The target was translation initiation factor IF-3 from cyanobacteria (Cyanophyceae), possibly just one domain of it. The site was a largely helical surface that mixed acidic, basic and hydrophobic side chains.

Target sequence: MLLIDQQNTNRGLIDTREALQLAEMAGLDLVVVSENKDAPVAKILDYGKYQYQQKKRQSQSARPTLKEVKLRPNIGESDYSLRIHRATEWLSKGDSVKFQVRLRGREHQHRNRAMELLDRIVLDLGKAGKVQSFDRQALIVQMVPA

Starting antibody Fv: VH: QVQLQESGPGLVKPSETLSLTCTVSGFSISWQPWHWVRQAPGKGLEWLGVITGLGRTNYNTPFTSRLTISVDTSKNQFSLKLSSVTAADTAVYYCARLWSADNDHWGQGTLVTVSS VL: EIVLTQSPDFQSVTPKEKVTITCRASQSVGNDLHWYQQKPDQSPKLLIKHASTLQSGIPSRFSGSGSGTDFTLTINSLEAEDAATYYCQQKSLPTATFGQGTKLEIK

The two are predicted to dock like this:
Amino acid sequence: MLLIDQQNTNRGLIDTREALQLAEMAGLDLVVVSENKDAPVAKILDYGKYQYQQKKRQSQSARPTLKEVKLRPNIGESDYSLRIHRATEWLSKGDSVKFQVRLRGREHQHRNRAMELLDRIVLDLGKAGKVQSFDRQALIVQMVPA
Amino acid sequence: QVQLQESGPGLVKPSETLSLTCTVSGFSISWQPWHWVRQAPGKGLEWLGVITGLGRTNYNTPFTSRLTISVDTSKNQFSLKLSSVTAADTAVYYCARLWSADNDHWGQGTLVTVSS
Amino acid sequence: EIVLTQSPDFQSVTPKEKVTITCRASQSVGNDLHWYQQKPDQSPKLLIKHASTLQSGIPSRFSGSGSGTDFTLTINSLEAEDAATYYCQQKSLPTATFGQGTKLEIK
Repeated sequence: MLLIDQQNTNRGLIDTREALQLAEMAGLDLVVVSENKDAPVAKILDYGKYQYQQKKRQSQSARPTLKEVKLRPNIGESDYSLRIHRATEWLSKGDSVKFQVRLRGREHQHRNRAMELLDRIVLDLGKAGKVQSFDRQALIVQMVPA
Repeated sequence: QVQLQESGPGLVKPSETLSLTCTVSGFSISWQPWHWVRQAPGKGLEWLGVITGLGRTNYNTPFTSRLTISVDTSKNQFSLKLSSVTAADTAVYYCARLWSADNDHWGQGTLVTVSS
Repeated sequence: EIVLTQSPDFQSVTPKEKVTITCRASQSVGNDLHWYQQKPDQSPKLLIKHASTLQSGIPSRFSGSGSGTDFTLTINSLEAEDAATYYCQQKSLPTATFGQGTKLEIK
């Protein structure tokens, strides 16, 4: 098989058993990424990450899923924690998440609390997602997978 | 109104762990991110890190191996531990509520000296 | 990592002059750039938030401008009480950083 290693180096034609050894030594997986009539092409990579990237490419041929979460500034801690956990799961599966804080009334105190909540959401989702857009006037943040 | 107060030893020996606590009054610590910032004598402000009420932390890159920030919601406190200190860690340490839409809130600062 | 570089490091100025301090970010921070004043033995004081919004209680001679990577703090008619060190800060979540500071002294 034609082997590309974990550092994207082409190792040339290599025996399948030797390729499996190299993957094991790297603590990674050996994945066939192309079938040529002469020899398969394989890469040493993280299979979970590879599957995610292939699924992401397929999803770019179809519309990605956007999850919407609507909050009030006075959300309880248990409900907040559940929504962060759920959003973390959605981001890990390749979905985007939009958080919107809805206000009742026009008090400055409620708006300030809403803006602080959005900043907290970004911090609490930190490793799972990154900010795609943050509209402080509209009280909306949209997160995409990290 | 929100008040922050740093507490902890003002003198720490080299190679030991610097440990500080910030006590928050007038606001629940669960609802905000909370920051540590330091300033060595005659030097600029240096952001150390942040913790949320869920215990999620983000640290300034140079400190990722030595810094631990923790929160104790039952005491309305958050804490700093900096391991393996040297004279370069001598500074005034501030706890702060940053990234507020309205105002920042800062503690008065506490000097920690690292000396034998 | 975002690095903020201020200019100048130090400036000696005459009262009533216009003073300009700049802050350059190593990558875009949008408008999440804030300005602080610090006098000796005091905690930092927020002057300007989100590049250009004057904090409540701050004199109107202070103003901020810029977006992306290039930002300016302006003091339009310097007063003696404005002698201090000035810092820019970014909060491009999840982290924050400060510039190295600009010290203003009165001639």

Numbering is sequential along each chain, with no antibody scheme applied. Every structure and every judgment about binding came from computation, and none was measured. Each mutant was built on and compared with the baseline, the best design up to that point.

## Mutant 1: light-chain P94S

The light-chain P94S mutant showed far poorer predicted binding and was dropped. Pro94, in CDR-L3, had only grazed the target's Leu123, yet with serine the complex could not be modelled reliably. So light a contact hardly explained the loss; proline's rigid ring may have been shaping the loop.

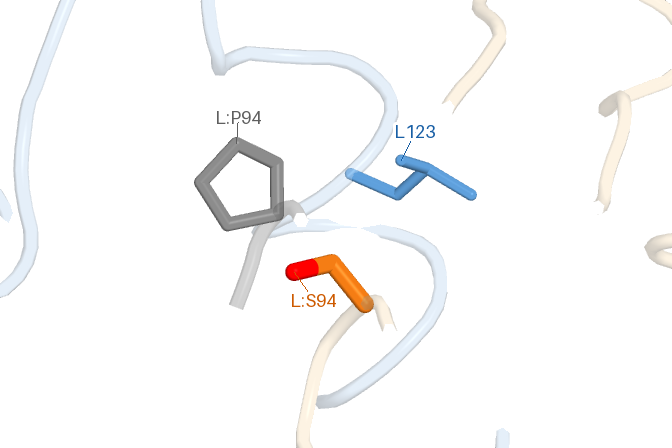
Light-chain P94S beside the target's Leu123, with the old side chain gray, the new one orange and the target blue. Throughout, dashed lines are the polar contacts of just the one model drawn; a bond that most other predictions lack is treated as absent in the text.

## Mutant 2: heavy-chain L54K and W99R

With heavy-chain L54K and W99R, predicted binding weakened sharply relative to the baseline. Leu54 in CDR-H2 had nestled against the target's Tyr80, Ser81, Ile84 and Asp124, and Trp99 in CDR-H3 against its Leu123. No dependable pose emerged. Placing charges against largely hydrophobic patches was probably costly, though either mutation could have been responsible.

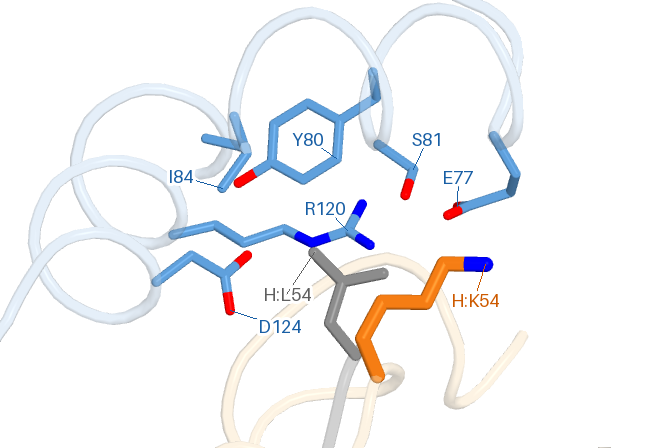
Heavy-chain L54K, laid onto the earlier pose, near the target's Tyr80, Ser81, Ile84 and Asp124.

## Mutant 3: heavy-chain S100D and light-chain P94L

The predicted outcome of heavy-chain S100D with light-chain P94L was a loss of binding. Ser100 in CDR-H3 had hydrogen-bonded to the target's Glu116. Aspartate might have repelled that glutamate, and losing proline might have loosened CDR-L3, but the pose was too uncertain to tell.

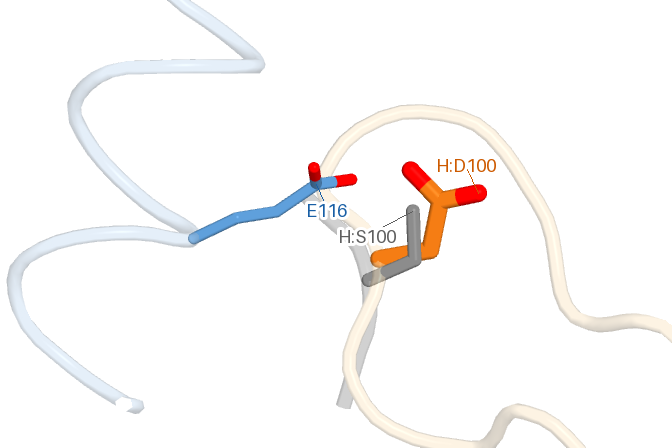
Heavy-chain S100D, laid onto the earlier pose, beside the target's Glu116.

## Mutant 4: heavy-chain L54H and A101Y

For predicted binding, heavy-chain L54H with A101Y was very harmful, and the antibody could not be placed with confidence. Ala101 in CDR-H3 had rested on the target's Asn112 and Met115, where tyrosine may have been too bulky. Histidine may also have been too polar to replace Leu54.

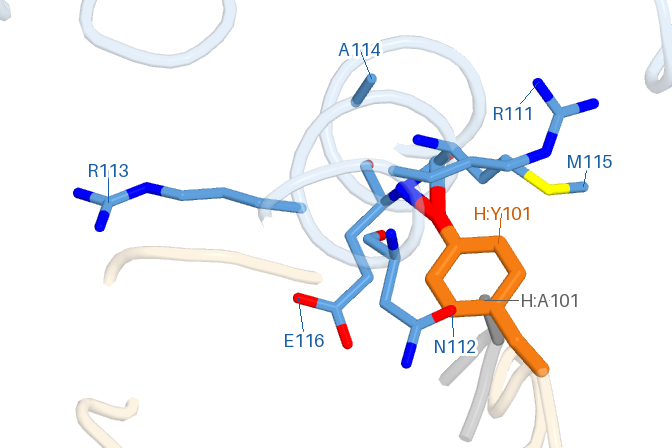
Heavy-chain A101Y near the target's Asn112, Arg113, Met115 and Glu116.

## Mutant 5: heavy-chain W31G and P33I

The heavy-chain W31G and P33I mutant showed better predicted binding and became the baseline. In CDR-H1, Trp31 had lain against the target's Ile75 and Glu77, whereas Gly31 made a backbone hydrogen bond to its Arg120. Ile33 kept proline's contact with the target's Leu123 and added Asp119 and Arg120.

The pose also shifted. Heavy-chain Trp99 left Leu123, while heavy-chain Arg56 exchanged a hydrogen bond to the target's Asp124 backbone for contact with Leu123, close to the like-charged Lys127. A snugger CDR-H1 plausibly outweighed these costs, but neither mutation could be credited alone.

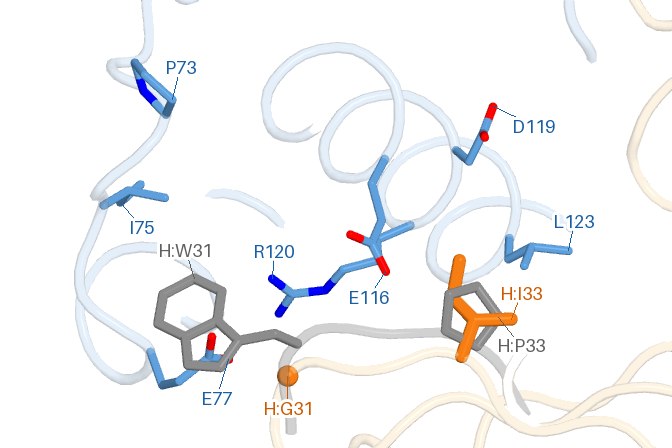
Heavy-chain W31G and P33I with the target's Ile75, Glu77, Asp119, Arg120 and Leu123.

## Mutant 6: heavy-chain Q32K

With heavy-chain Q32K, predicted binding improved relative to the baseline, and the mutation was kept. Gln32 in CDR-H1 had brushed the target's Glu116 and Arg120, while lysine held no lasting contact, so the benefit was probably indirect. Heavy-chain Arg56 moved away from the target's Lys127 and regained its bond to Asp124. Heavy-chain Asn58 hydrogen-bonded to the backbone of the target's Leu123, and heavy-chain Trp99 settled against that leucine again.

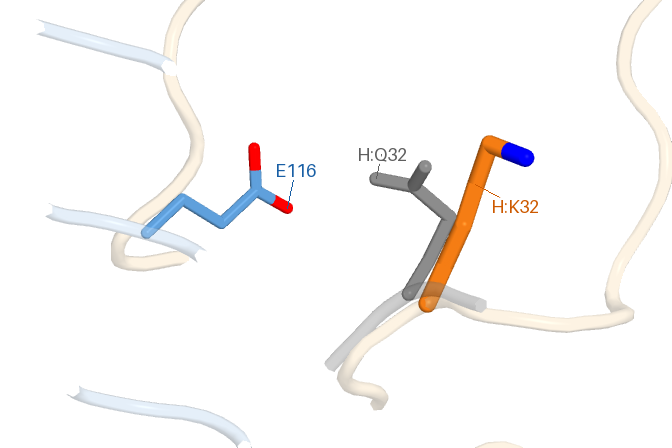
Heavy-chain Q32K with the target's Glu116.

## Mutant 7: heavy-chain G31N

The outcome of heavy-chain G31N was no real change in predicted binding, so glycine stayed. Asparagine preserved the backbone hydrogen bond to the target's Arg120 and added contact with its Glu77. An extra contact evidently did not guarantee a gain.

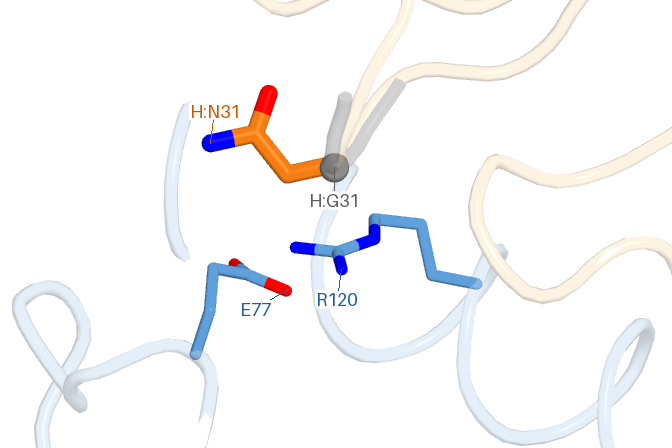
Heavy-chain G31N with the target's Glu77 and Arg120.

## Mutant 8: heavy-chain T52K and R56H

For predicted binding, heavy-chain T52K with R56H was severely damaging. Both original CDR-H2 residues had hydrogen-bonded to the target's Asp124, and Thr52 had also pressed against its Leu123. The mutant gave no trustworthy pose. Although lysine complements aspartate in charge, it may not have fitted threonine's space; histidine's share was unresolved.

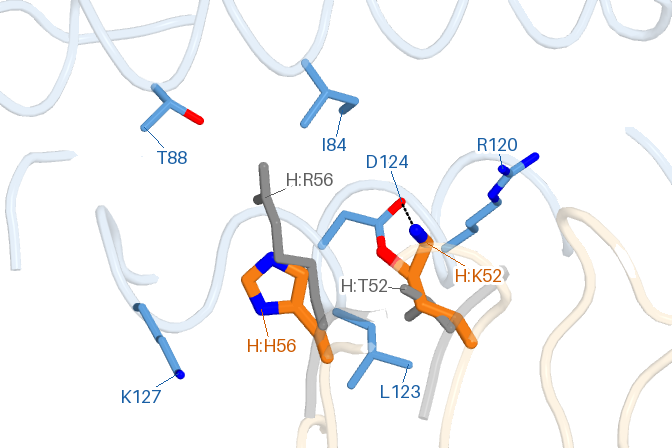
Heavy-chain T52K and R56H near the target's Leu123, Asp124 and Lys127.

## Mutant 9: heavy-chain G31E and S100D

The heavy-chain G31E and S100D mutant showed far poorer predicted binding. Glu31 kept the backbone bond to the target's Arg120 but sat against its Glu77. Asp100 lay near the target's Glu116, which serine had by then only skimmed. Heavy-chain Arg56, Asn58 and Ala101 lost hydrogen bonds. Repulsion between acids probably contributed, and a new salt bridge from heavy-chain Lys32 to Glu116 did not compensate.

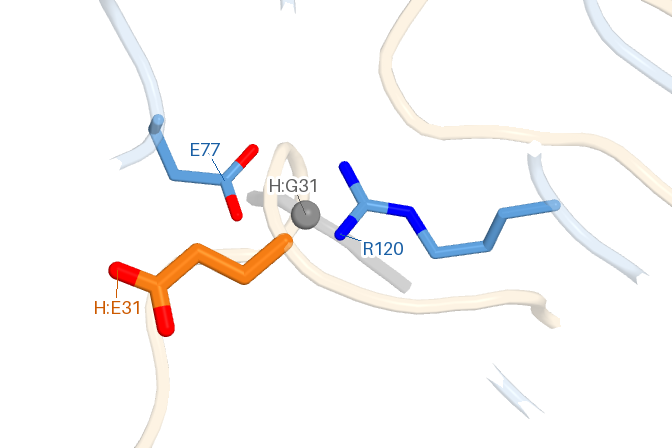
Heavy-chain G31E with the target's Glu77 and Arg120.

## Mutant 10: light-chain P94I

With light-chain P94I, predicted binding fell far below the baseline. Proline had been touching the target's Gly126; isoleucine met its Leu123 instead, and heavy-chain Ile33, Asn58 and Trp99 all lost hold of that leucine. Polar serine and hydrophobic isoleucine had now both fared badly alone, suggesting that proline's backbone constraint was what mattered.

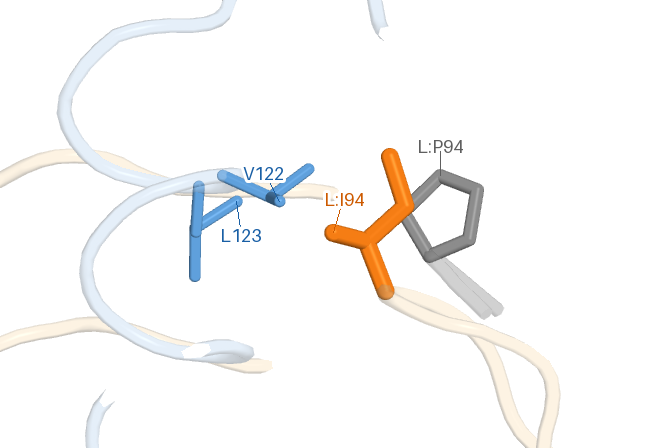
Light-chain P94I near the target's Val122 and Leu123, with the old binder laid onto the new pose.

## Mutant 11: heavy-chain S100D and A101S

The computed outcome of heavy-chain S100D with A101S was a large loss of binding. Asp100 again lay near a target acid, this time Asp119. Ala101 had touched the target's Asn112 and Arg113 and made a backbone hydrogen bond to its Glu116; serine retained only Asn112. Heavy-chain Arg56, Asn58 and Trp99 also lost contacts. Repulsion, poorer packing or both could have been to blame.

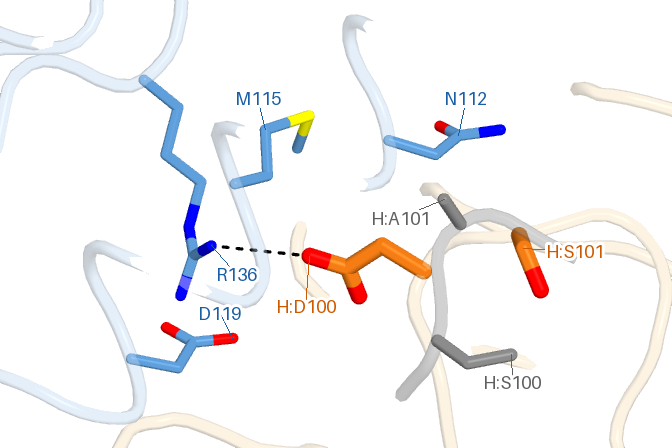
Heavy-chain S100D and A101S near the target's Asn112 and Asp119, with the old binder laid onto the new pose.

## Mutant 12: heavy-chain R56G and R97E

For predicted binding, heavy-chain R56G with R97E was beneficial, and both entered the baseline. Gly56 gave up arginine's hydrogen bond to the target's Asp124 and scarcely reached the surface. In CDR-H3, Glu97 replaced a salt bridge to the target's Glu116 with a like-charge pairing. Light-chain Leu93 gained contact with the target's Phe134, but other contacts vanished, including a salt bridge from light-chain Asp32 to the target's Arg136. These contacts did not explain the improvement.

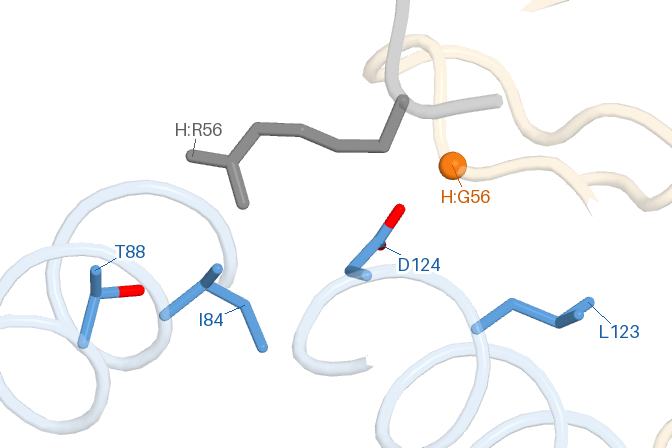
Heavy-chain R56G near the target's Leu123 and Asp124.

## Mutant 13: heavy-chain L54M

The heavy-chain L54M mutant showed essentially unchanged predicted binding, so leucine stayed. Methionine met the same target residues: Tyr80, Ser81, Ile84 and Asp124. This patch seemed to accept another hydrophobic side chain of similar size.

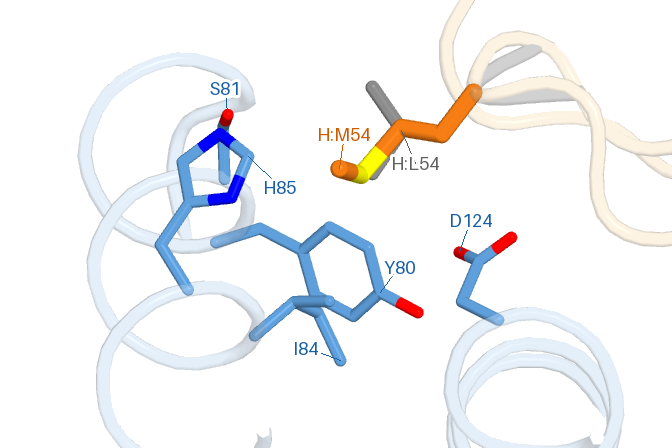
Heavy-chain L54M with the target's Tyr80, Ser81, Ile84 and Asp124.

## Mutant 14: heavy-chain I33F and W99P

With heavy-chain I33F and W99P, predicted binding weakened relative to the baseline. Phe33 kept isoleucine's partners and added the target's Glu116, while heavy-chain Leu54 slipped off the target's Ser81. Neither Trp99 nor Pro99 held a stable contact. The larger ring may have disturbed the fit, or proline may have distorted CDR-H3.

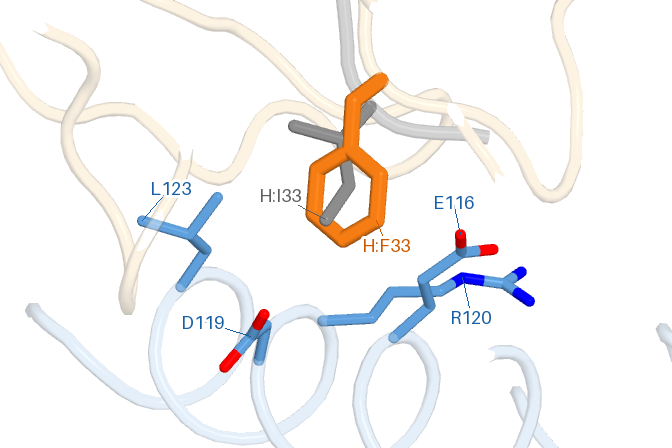
Heavy-chain I33F with the target's Glu116, Asp119, Arg120 and Leu123.

## Mutant 15: heavy-chain G31W and light-chain L93H

The predicted outcome of heavy-chain G31W with light-chain L93H was a loss of binding, and neither was kept. Trp31 lay along the target's Ile75, Gly76 and Glu77 but forfeited the backbone bond to Arg120. In CDR-L3, His93 kept leucine's contacts with the target's Asp119 and Phe134 and added hydrogen bonds to Asp119 and Arg136. The lost backbone bond, or the cost of burying a polar histidine, may have outweighed those additions.

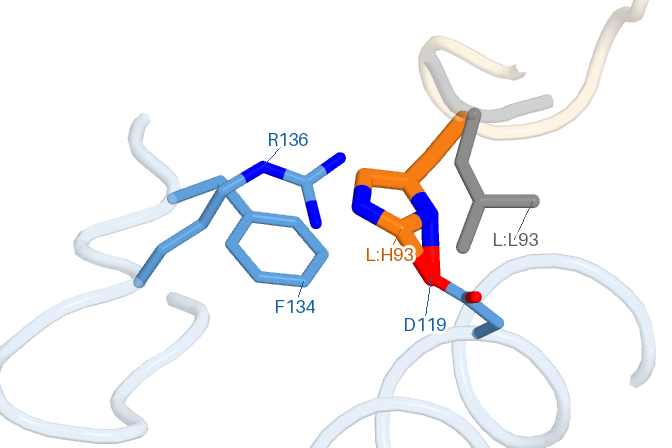
Light-chain L93H with the target's Asp119, Phe134 and Arg136.

## The resulting design

The best design carried heavy-chain W31G, Q32K, P33I, R56G and R97E, with the light chain unchanged. Its interface was modelled with confidence, and its predicted binding was far better than the start's.

Final sequence: VH: QVQLQESGPGLVKPSETLSLTCTVSGFSISGKIWHWVRQAPGKGLEWLGVITGLGGTNYNTPFTSRLTISVDTSKNQFSLKLSSVTAADTAVYYCAELWSADNDHWGQGTLVTVSS VL: EIVLTQSPDFQSVTPKEKVTITCRASQSVGNDLHWYQQKPDQSPKLLIKHASTLQSGIPSRFSGSGSGTDFTLTINSLEAEDAATYYCQQKSLPTATFGQGTKLEIK

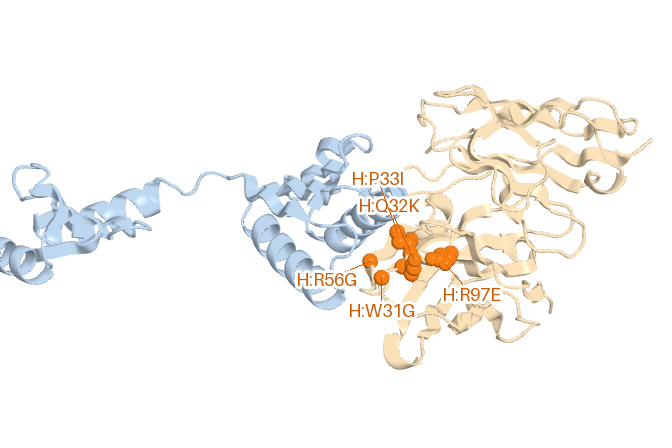
The whole final complex, with the target pale blue, the binder pale orange and side chains that differ from the start as orange spheres.

## What this target wanted

The predictions favored surrounding the target's Leu123 with compact, mostly nonpolar side chains: heavy-chain Ile33, Val50 and Thr52, and light-chain Pro94. Thr52 also supplied a hydrogen bond to the target's Asp124. Heavy-chain position 54 suited leucine or methionine against the target's Tyr80 and Ile84, and position 31 suited glycine or asparagine, both allowing a backbone bond to its Arg120. Small heavy-chain Ala101 rested on the target's Asn112 and Arg113, and light-chain Leu93 covered its Asp119 and Phe134. Heavy-chain Lys32 was favored too, as were Gly56 and Glu97 as a pair, although their own contacts did not show why.

The predictions most clearly disfavored replacing light-chain Pro94. Paired mutations argued, less directly, against several heavy-chain choices: aspartate at 100 near the target's Glu116 and Asp119, glutamate or tryptophan at 31, lysine at 52 or 54, and a bulky ring at 101.